The starting design was a 74-residue helical minibinder with no confidently predicted pose on its target, a zinc-finger domain-containing protein of the IS204/IS1001/IS1096/IS1165 transposase group from Rhizobium.

Target sequence: MDVISASTLSSYANGSYYVKIACAHCRIKRFYDPVDLVQLCGNISVRRIARQFRCEQCNKKDYLTADLVSPPSKELVGMNVRRLVQIRIIRKPVWKDVKL

Starting binder sequence: GGNGSESEDERIIAGLIAEQLKKLRKYIAQASSPRARRLAREIRDVLYTLLAKRSPKLFKKVKEEEEEEEEAAN

Computed backbone of the complex, before any changes:
Amino acid sequence: MDVISASTLSSYANGSYYVKIACAHCRIKRFYDPVDLVQLCGNISVRRIARQFRCEQCNKKDYLTADLVSPPSKELVGMNVRRLVQIRIIRKPVWKDVKL
Amino acid sequence: GGNGSESEDERIIAGLIAEQLKKLRKYIAQASSPRARRLAREIRDVLYTLLAKRSPKLFKKVKEEEEEEEEAAN
């Protein structure tokens, strides 16, 4: 009875599905391939994907929504899909002064 | 001048919007027609924007309830 794994991103990787992430406040949206999101965030549920992002305009997480969509063929023509090209890992050092 | 009791009416209207979002979420989850589901999402997105701008606190609560119900649905 593993309920959480029943509707995770990998379940949709072989179909005509895209993940729409939208900011309800700024009314901007992006479409992603589920395979790319698994690589970036792991095999989590679609609804938890929005928590991993910030709106590129207002820089907040609070208004993001995520949906699994399967657009008809007519709407796929010309639809922009944001593809994952590279994941860069940035090291942020934390320092502490210690008196000897 | 501009200071009325609009906050009570706005609270009532925001509550009505939140109720409709709850109904739309259930419809979207169960709809068999891809076109109907997509239209329902468009309506939901308009209501999301209205609620997010008018009552951010209630919008966050609605979003949290949606996530909790989907986790509990199985």

Every structure and outcome described here was computed, and none was measured. Each mutant was made from the best design so far and compared with it. Residues belong to the binder unless marked as the target's.

The first mutant changed Phe59 to Val, Lys60 to Arg, Lys63 to Gln and Glu71 to Phe, all in helix 3. Without a reliable pose, the old residues had no known partners. The set was computed to be unfavorable and was dropped. The binder still had no settled position, so no contacts explained the result.

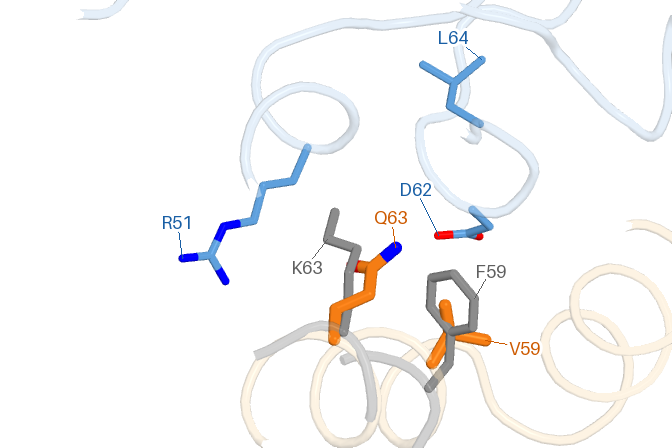
Lys63 to Gln and Phe59 to Val near target Arg51, Asp62 and Leu64, with the old binder laid onto the new pose, old side chains gray, new ones orange and target residues blue. Here and below, any dashes link polar atoms that lie close in one sampled model; the discussion ignores those that don't recur across predictions.

Next came Asp45 to Gln and Tyr48 to Leu in helix 2, Glu67 to Phe in helix 3, and Asn74 to Tyr at the chain's end, again with no established contacts to lose. These too were computed to be unfavorable. The pose remained uncertain, and the starting design was kept.

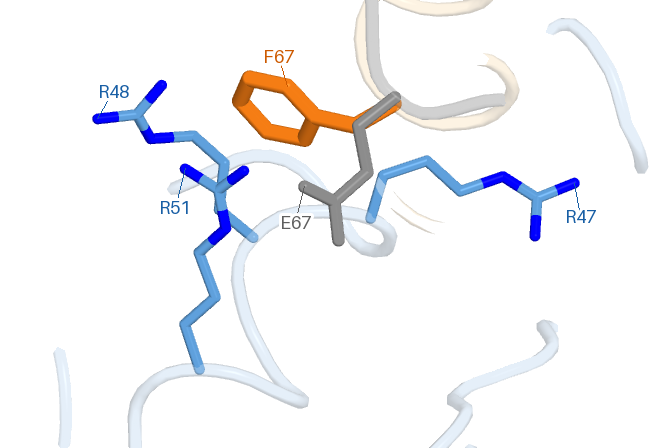
Glu67 to Phe, with target Arg47, Arg48 and Arg51.

Another mutant of the unplaced starting design combined Gln30 to Ala in helix 1, Pro34 to Phe and Arg38 to Gln in helix 2, and Pro56 to Arg in helix 3. It was computed to be strongly favorable and became the best design so far.

A defined interface appeared. Phe34 packed against target Tyr17, Leu68, Val69 and Ser70, while Gln38 lay against target Val69 and Ser70 and hydrogen-bonded to the serine's backbone. Arg56 rested on target Tyr63 and formed a salt bridge with target Asp62, despite the like charge of target Lys60 nearby. Ala30 made no lasting contact. An aromatic ring on a largely hydrophobic patch, beside a neutral hydrogen-bonding group, plausibly anchored helix 2. Removing the prolines may also have steadied the helices, and no single mutation could be credited.

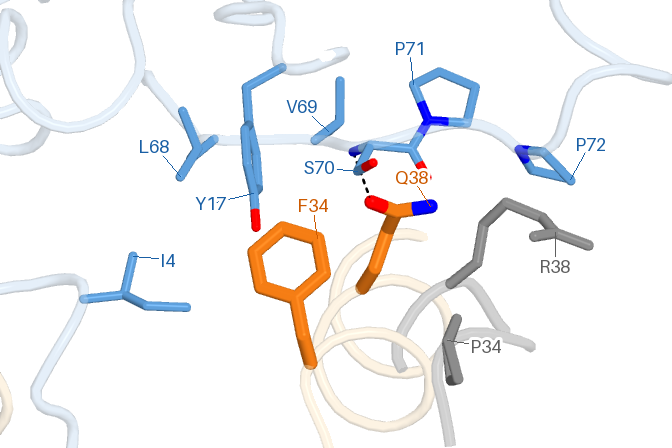
Arg38 to Gln and Pro34 to Phe, with target Ile4, Tyr17 and the stretch from Leu68 to Pro72.

Gln38 to His was then paired with Phe59 to Leu. The glutamine had held the backbone of target Ser70, and the phenylalanine had packed on target Ala24 and Tyr63. The pair proved strongly unfavorable in the computation, and the pose became unreliable. Histidine may have lacked the reach for that hydrogen bond, and leucine offered less packing surface, so both ends of the interface could have suffered.

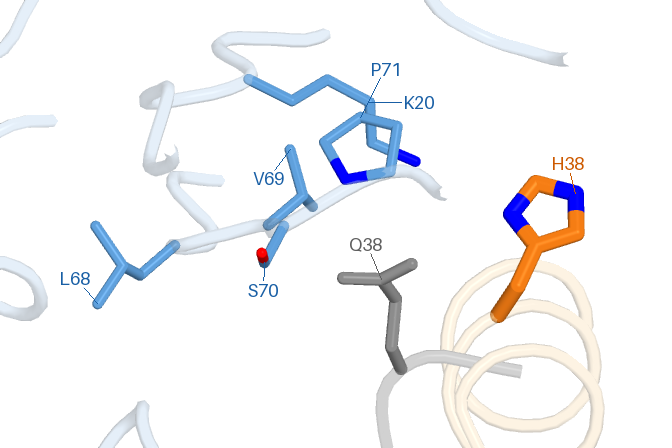
Gln38 to His, with target Lys20 and Leu68 through Pro71.

The following mutant carried Ala29 to Ile, Phe34 to Leu, Ala52 to Val and Arg56 to Lys. Ala29 had no steady partner, Phe34 covered the patch around target Tyr17, Ala52 touched target Ala24 and Tyr63, and Arg56 reached target Asp62 and Tyr63. The combination was computed to be roughly neutral and was not adopted.

Leu34 only grazed target Ile4, Tyr17 and Ser70. Lys56 kept the tyrosine contact without the salt bridge, and Lys63 lost a hydrogen bond to the backbone of target Leu64. Val52 packed on target His25 and Tyr63, while Ile29 stayed clear of the target. Gains and losses may have cancelled.

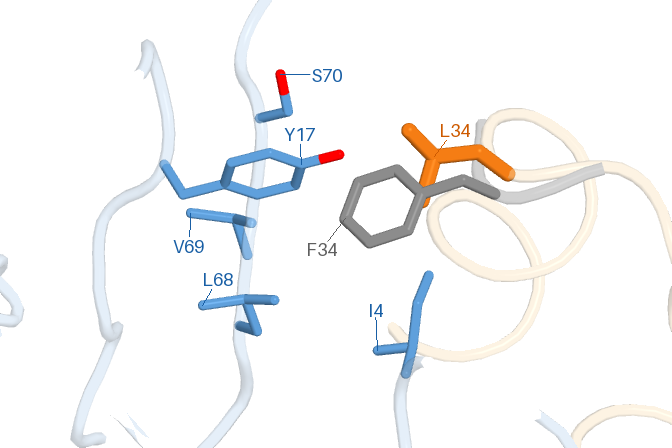
Phe34 to Leu, with target Ile4, Tyr17, Leu68, Val69 and Ser70.

Phe34 to Pro and Gln38 to Arg restored the starting residues at the two positions that gripped target Val69 and Ser70. The reversal was computed to be unfavorable. The binder shifted, Pro34 found no steady partner, and Arg38 merely brushed target Pro72 and Glu75. Arg41 also lost its salt bridge to target Asp67. This suggested that positions 34 and 38, taken together, had supplied part of the earlier gain.

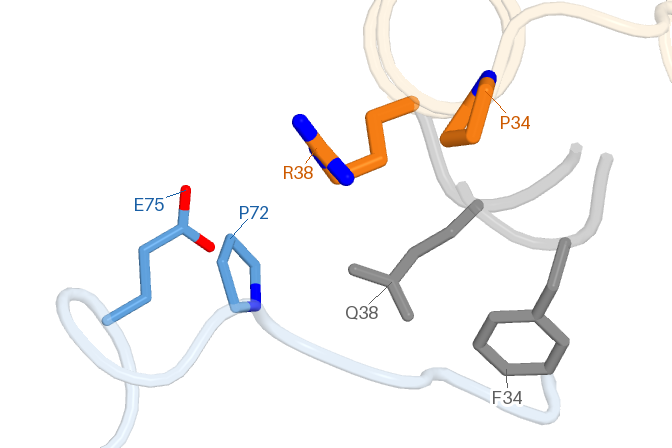
Phe34 to Pro and Gln38 to Arg near target Pro72 and Glu75, with the old binder laid onto the new pose.

Phe34 to Ala was tried with Thr49 to Ser. Phe34 still occupied its hydrophobic patch, while Thr49, further along helix 2, packed on target Arg27 and hydrogen-bonded to the backbone of target Ala24. The computed effect was strongly unfavorable. In a shifted pose, Ser49 kept the hydrogen bond but not the packing, Ala34 had no stable contact, and Gln38 let go of target Val69 and Ser70. Both smaller side chains probably left too little surface to hold the helix in place.

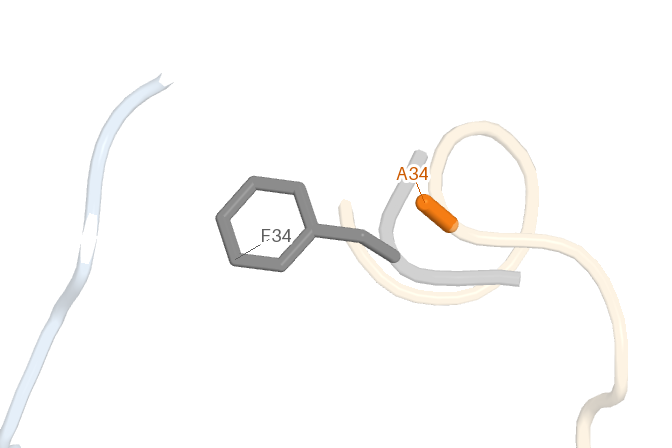
Phe34 to Ala, with the old binder laid onto the new pose and no target residue near enough to draw.

Arg41 to Ala and Glu70 to Leu replaced two charged residues. Arg41 had packed against target Asp67 and formed a salt bridge with it, and Glu70 had rested on target Arg47. This mutant was computed to be highly unfavorable, with no dependable pose. Each mutation removed a charge complementary to its neighbor on the target, a likely cost, though their shares could not be separated.

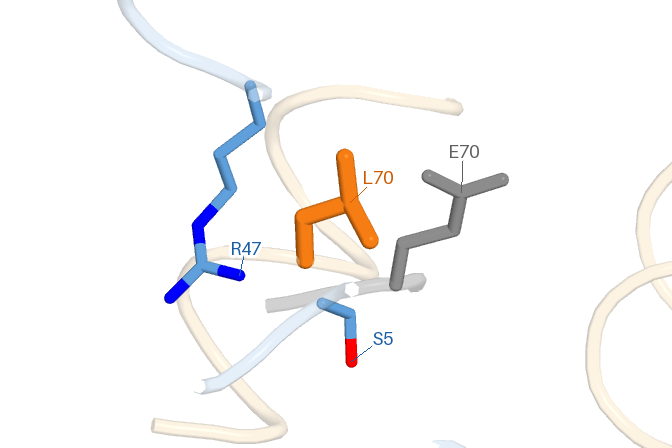
Glu70 to Leu, with target Ser5 and Arg47.

Glu42 to Leu came with Ala73 to Lys. Glu42 had sat near the like charge of target Glu75, and Ala73 had no regular partner. The result was computed to be unfavorable. Neither new side chain engaged the target, and Phe34 lost its packing on target Tyr17, Leu68 and Val69. Any relief of repulsion was apparently outweighed, but the contacts did not show why Phe34 came away.

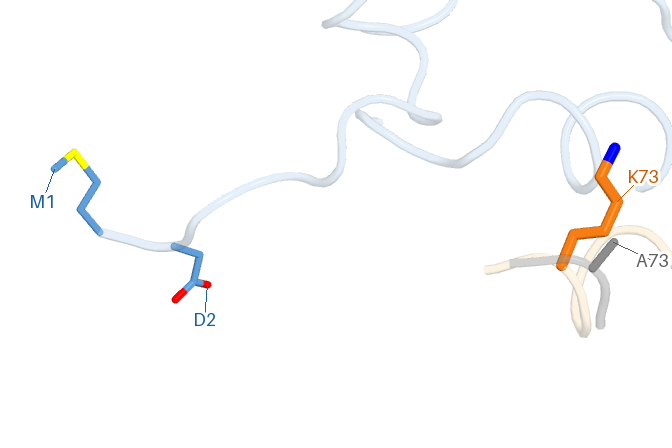
Ala73 to Lys, with target Met1 and Asp2.

Ser32 to Lys altered a loop residue with no steady target contact, and the accompanying Ala52 to Val altered one lying against target Ala24 and Tyr63. Computed to be favorable, this pair was carried forward in the new best design so far.

Val52 packed on target His25 and Tyr63, and Lys60 gained contact with that tyrosine. Arg56 lost its salt bridge to target Asp62 but also moved away from target Lys60. The larger valine may have fitted the two rings better, although an indirect contribution from Lys32, which stayed off the target, remained possible.

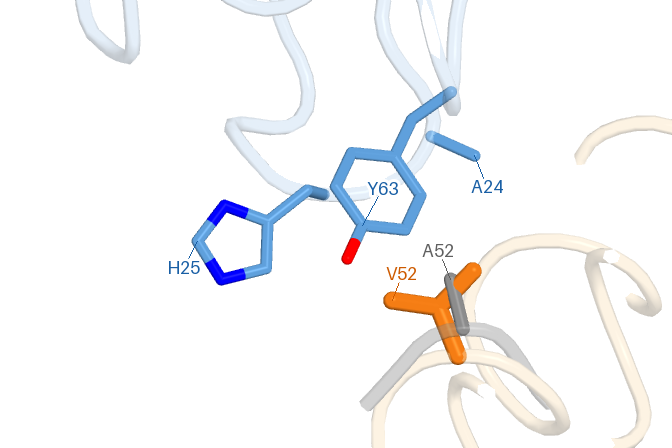
Ala52 to Val, with target Ala24, His25 and Tyr63.

The next mutant combined Arg37 to Lys, Arg44 to Thr, Arg56 to Trp and Asn74 to Tyr. Arg44 had formed a salt bridge with target Asp67, and Arg56 had packed on target Tyr63. Arg37 had only skimmed target Asp2 and Ile4, as Asn74 had target Met1, Ala6 and Arg47. The set was computed to be very unfavorable, and no trustworthy pose remained. Losing the salt bridge was one plausible cause, and the added aromatic bulk another.

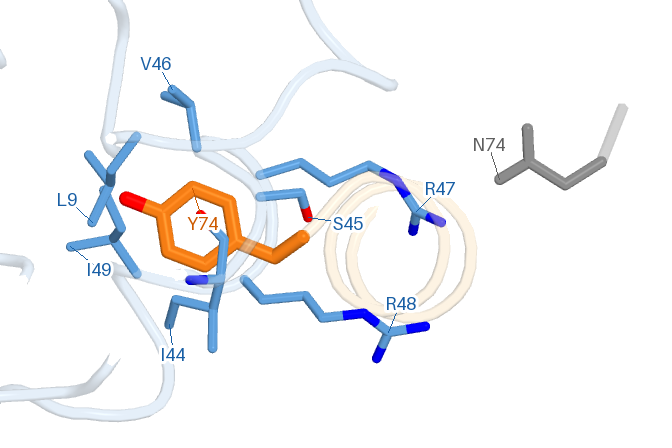
Asn74 to Tyr near target Leu9 and Ile44 through Ile49, with the mutant laid onto the earlier design's pose.

Glu8 to Asp and Ala18 to Glu, at helix 1 positions without steady target contacts, joined Phe34 to Ala and Gln38 to Arg. Phe34's patch now included target Ile4, and Gln38 still held target Val69 and Ser70. The computation found this strongly unfavorable. Ala34 lost the patch, Arg38 lay on target Pro72 instead, and the helix 1 replacements made no contact. Arg41 gained a hydrogen bond to the backbone of target Leu68, which apparently could not make up for the lost anchor.

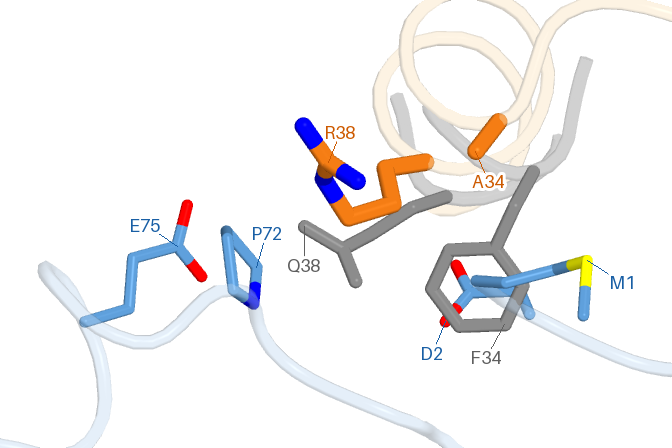
Phe34 to Ala and Gln38 to Arg near target Met1, Asp2, Pro72 and Glu75, with the old binder laid onto the new pose.

Gln38 to Arg was also tried with Val52 to Ala, changing the partner of target Val69 and Ser70 along with that of target His25 and Tyr63. The outcome was computed to be strongly unfavorable. Ala52 still touched both rings and target Ala24, and Arg38 formed a salt bridge with target Glu75. However, the binder moved, and Phe34 left target Tyr17, Leu68 and Val69. Since alanine had served at position 52 before, arginine was the likelier cause, perhaps favoring a placement that sacrificed the hydrophobic packing.

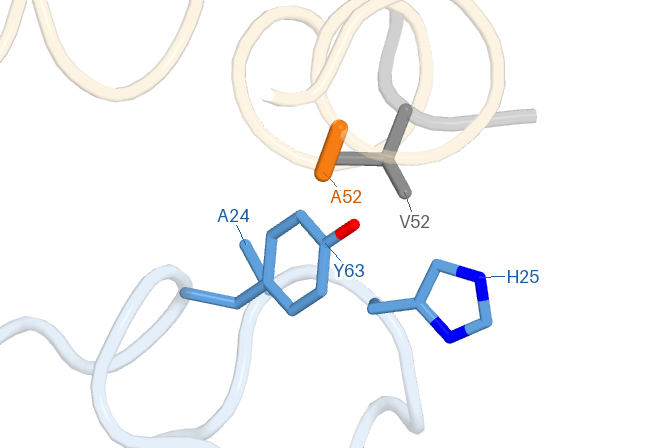
Val52 to Ala, with target Ala24, His25 and Tyr63.

Phe34 to Met, Arg37 to Tyr, Tyr48 to Asn and Phe59 to Ile were made together. Besides Phe34 on its patch, Tyr48 had packed on target Thr65 and Phe59 on target Ala24 and Tyr63, while Arg37 had lightly touched target Asp2 and Ile4. The mutant was computed to be highly unfavorable and could not be placed reliably. Replacing aromatic rings all along the interface probably removed too much packing at once.

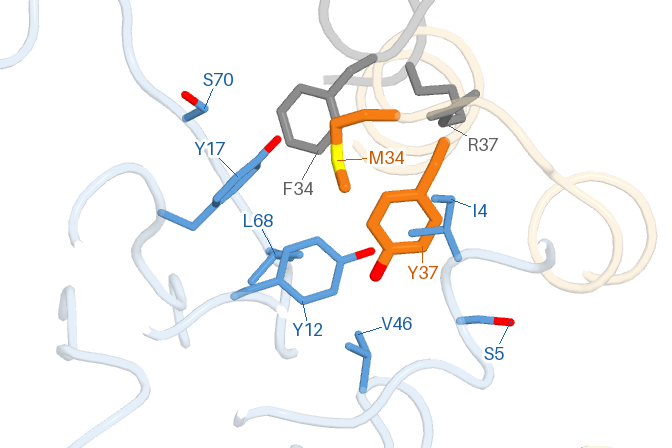
Phe34 to Met and Arg37 to Tyr, with target residues including Ile4, Tyr12, Tyr17, Leu68 and Ser70.

Ala14 to Gly, at a helix 1 position with no steady partner, accompanied Phe34 to Leu at the patch around target Tyr17. Their computed effect was strongly unfavorable. Leu34 just grazed target Ser70, Gln38 lost target Val69, Lys60 lost target Tyr63, and Glu71 lost a salt bridge to target Arg51. Leucine again covered the patch poorly. The earlier Leu34 mutant had been neutral, so its other mutations may have compensated, or glycine may have added a penalty here by loosening helix 1.

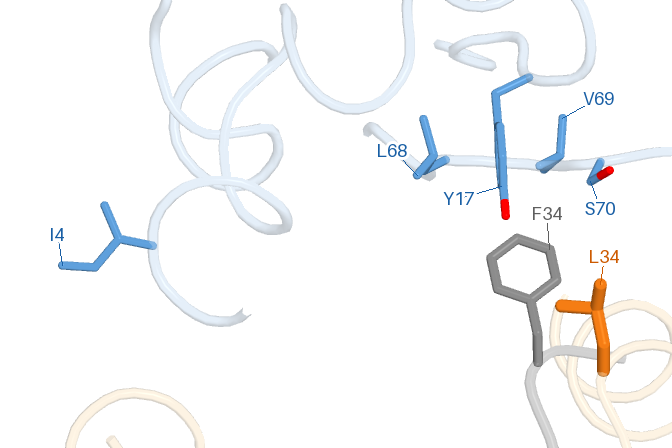
Phe34 to Leu, with target Ile4, Tyr17 and Leu68 through Ser70.

Ala29 to Ile was then combined with Thr49 to Ile. Ala29 had no lasting contact, whereas Thr49 had packed on target Arg27 and hydrogen-bonded to the backbone of target Ala24. This mutant was computed to be favorable and took over as the best design so far.

Ile49 gave up the hydrogen bond and packed on both target residues, and Arg56 gained a hydrogen bond to target His25. Serine had kept the bond in an unfavorable mutant, so nonpolar bulk seemed more useful at position 49. Ile29 stayed off the target but may have helped the fold.

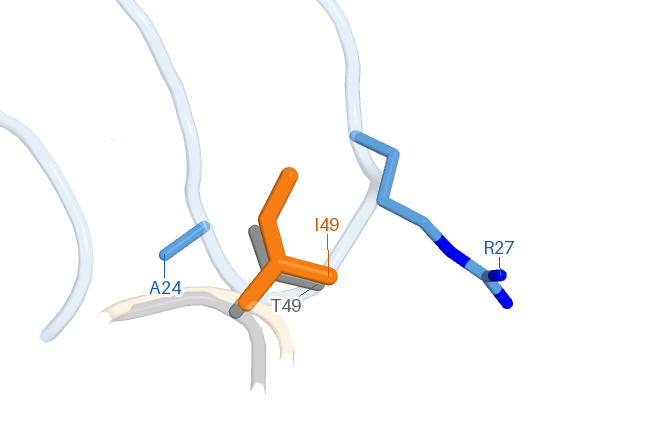
Thr49 to Ile, with target Ala24 and Arg27.

Gln38 to Tyr and Glu70 to Met followed. Gln38 had kept its hold on target Val69 and Ser70, while Glu70 had only brushed target Arg47. The pair was computed to be strongly unfavorable. Tyr38 packed on target Val69, Pro71, Pro72 and Glu75 and hydrogen-bonded to the glutamate, while Met70 had no steady partner. The bond to target Ser70 was gone, and Phe34 lost target Leu68 and Val69. The bulky tyrosine may have made its contacts at Phe34's expense.

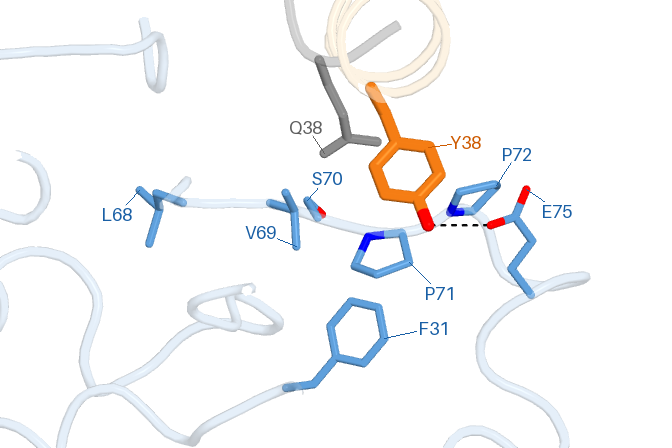
Gln38 to Tyr, with target Phe31, Leu68 through Pro72, and Glu75.

Another mutant brought together Gln38 to Asp, Arg41 to Lys, Arg44 to Met and Arg56 to Gly. Gln38 had bonded to the backbone of target Ser70, Arg41 and Arg44 had formed salt bridges with target Asp67, and Arg56 had engaged target His25 and Tyr63. The computed result was strongly unfavorable, with no confident placement. Aspartate lacks glutamine's hydrogen-bond donor, methionine cannot form a salt bridge and glycine has no side chain, so several supports probably failed together.

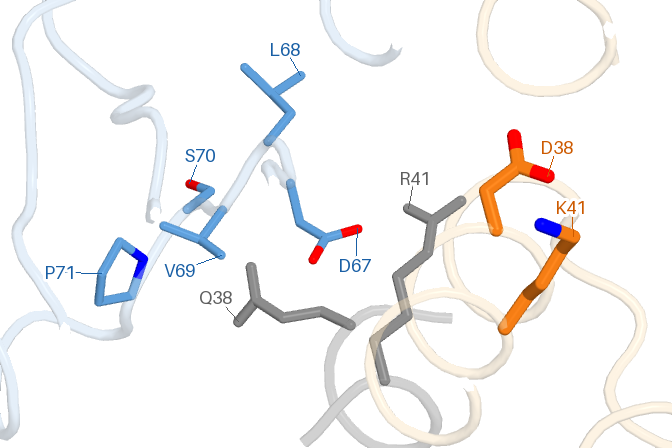
Gln38 to Asp and Arg41 to Lys near target Asp67 through Pro71, with the mutant laid onto the earlier design's pose.

The best design overall carried Ala29 to Ile, Gln30 to Ala, Ser32 to Lys, Pro34 to Phe, Arg38 to Gln, Thr49 to Ile, Ala52 to Val and Pro56 to Arg. It was computed to be far more favorable than the start and had a confidently predicted interface.

Final binder sequence: GGNGSESEDERIIAGLIAEQLKKLRKYIIAAKSFRARQLAREIRDVLYILLVKRSRKLFKKVKEEEEEEEEAAN

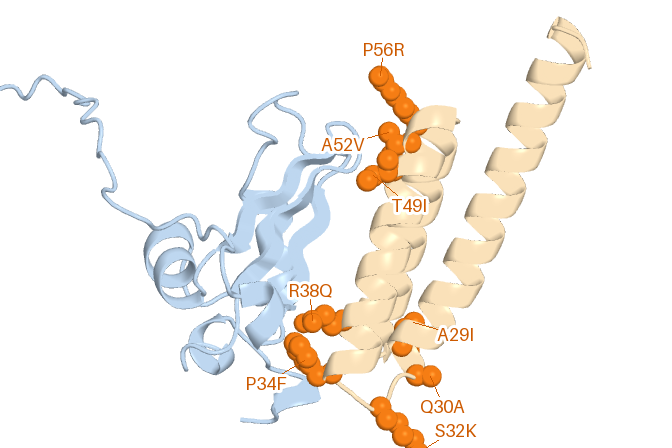
The whole final complex, with the target pale blue, the binder pale orange and side chains that differ from the start as orange spheres.

For this target, the predictions favor a helix anchored by phenylalanine at position 34, against target Tyr17 and Leu68 through Ser70, and by glutamine at 38, bonded to the backbone of target Ser70. In the middle they favor arginines at 41 and 44 facing target Asp67, alongside Asp45 paired with target Lys20 and Tyr48 on target Thr65. Further on, branched nonpolar residues suit position 49, against target Ala24 and Arg27, and position 52, against target His25 and Tyr63. Helix 3 surrounds that tyrosine with Arg56, Phe59 and Lys60, with Lys60 also pairing with target Asp62 and Lys63 bonding to the backbone of target Leu64.

Because mutations always came in groups, each preference is an inference. The predictions argue against smaller or nonaromatic residues at 34, against charged or ring-bearing residues at 38, and against stripping the arginines from target Asp67. They also disfavor new contacts toward target Pro72 and Glu75 that come at the cost of Phe34's packing.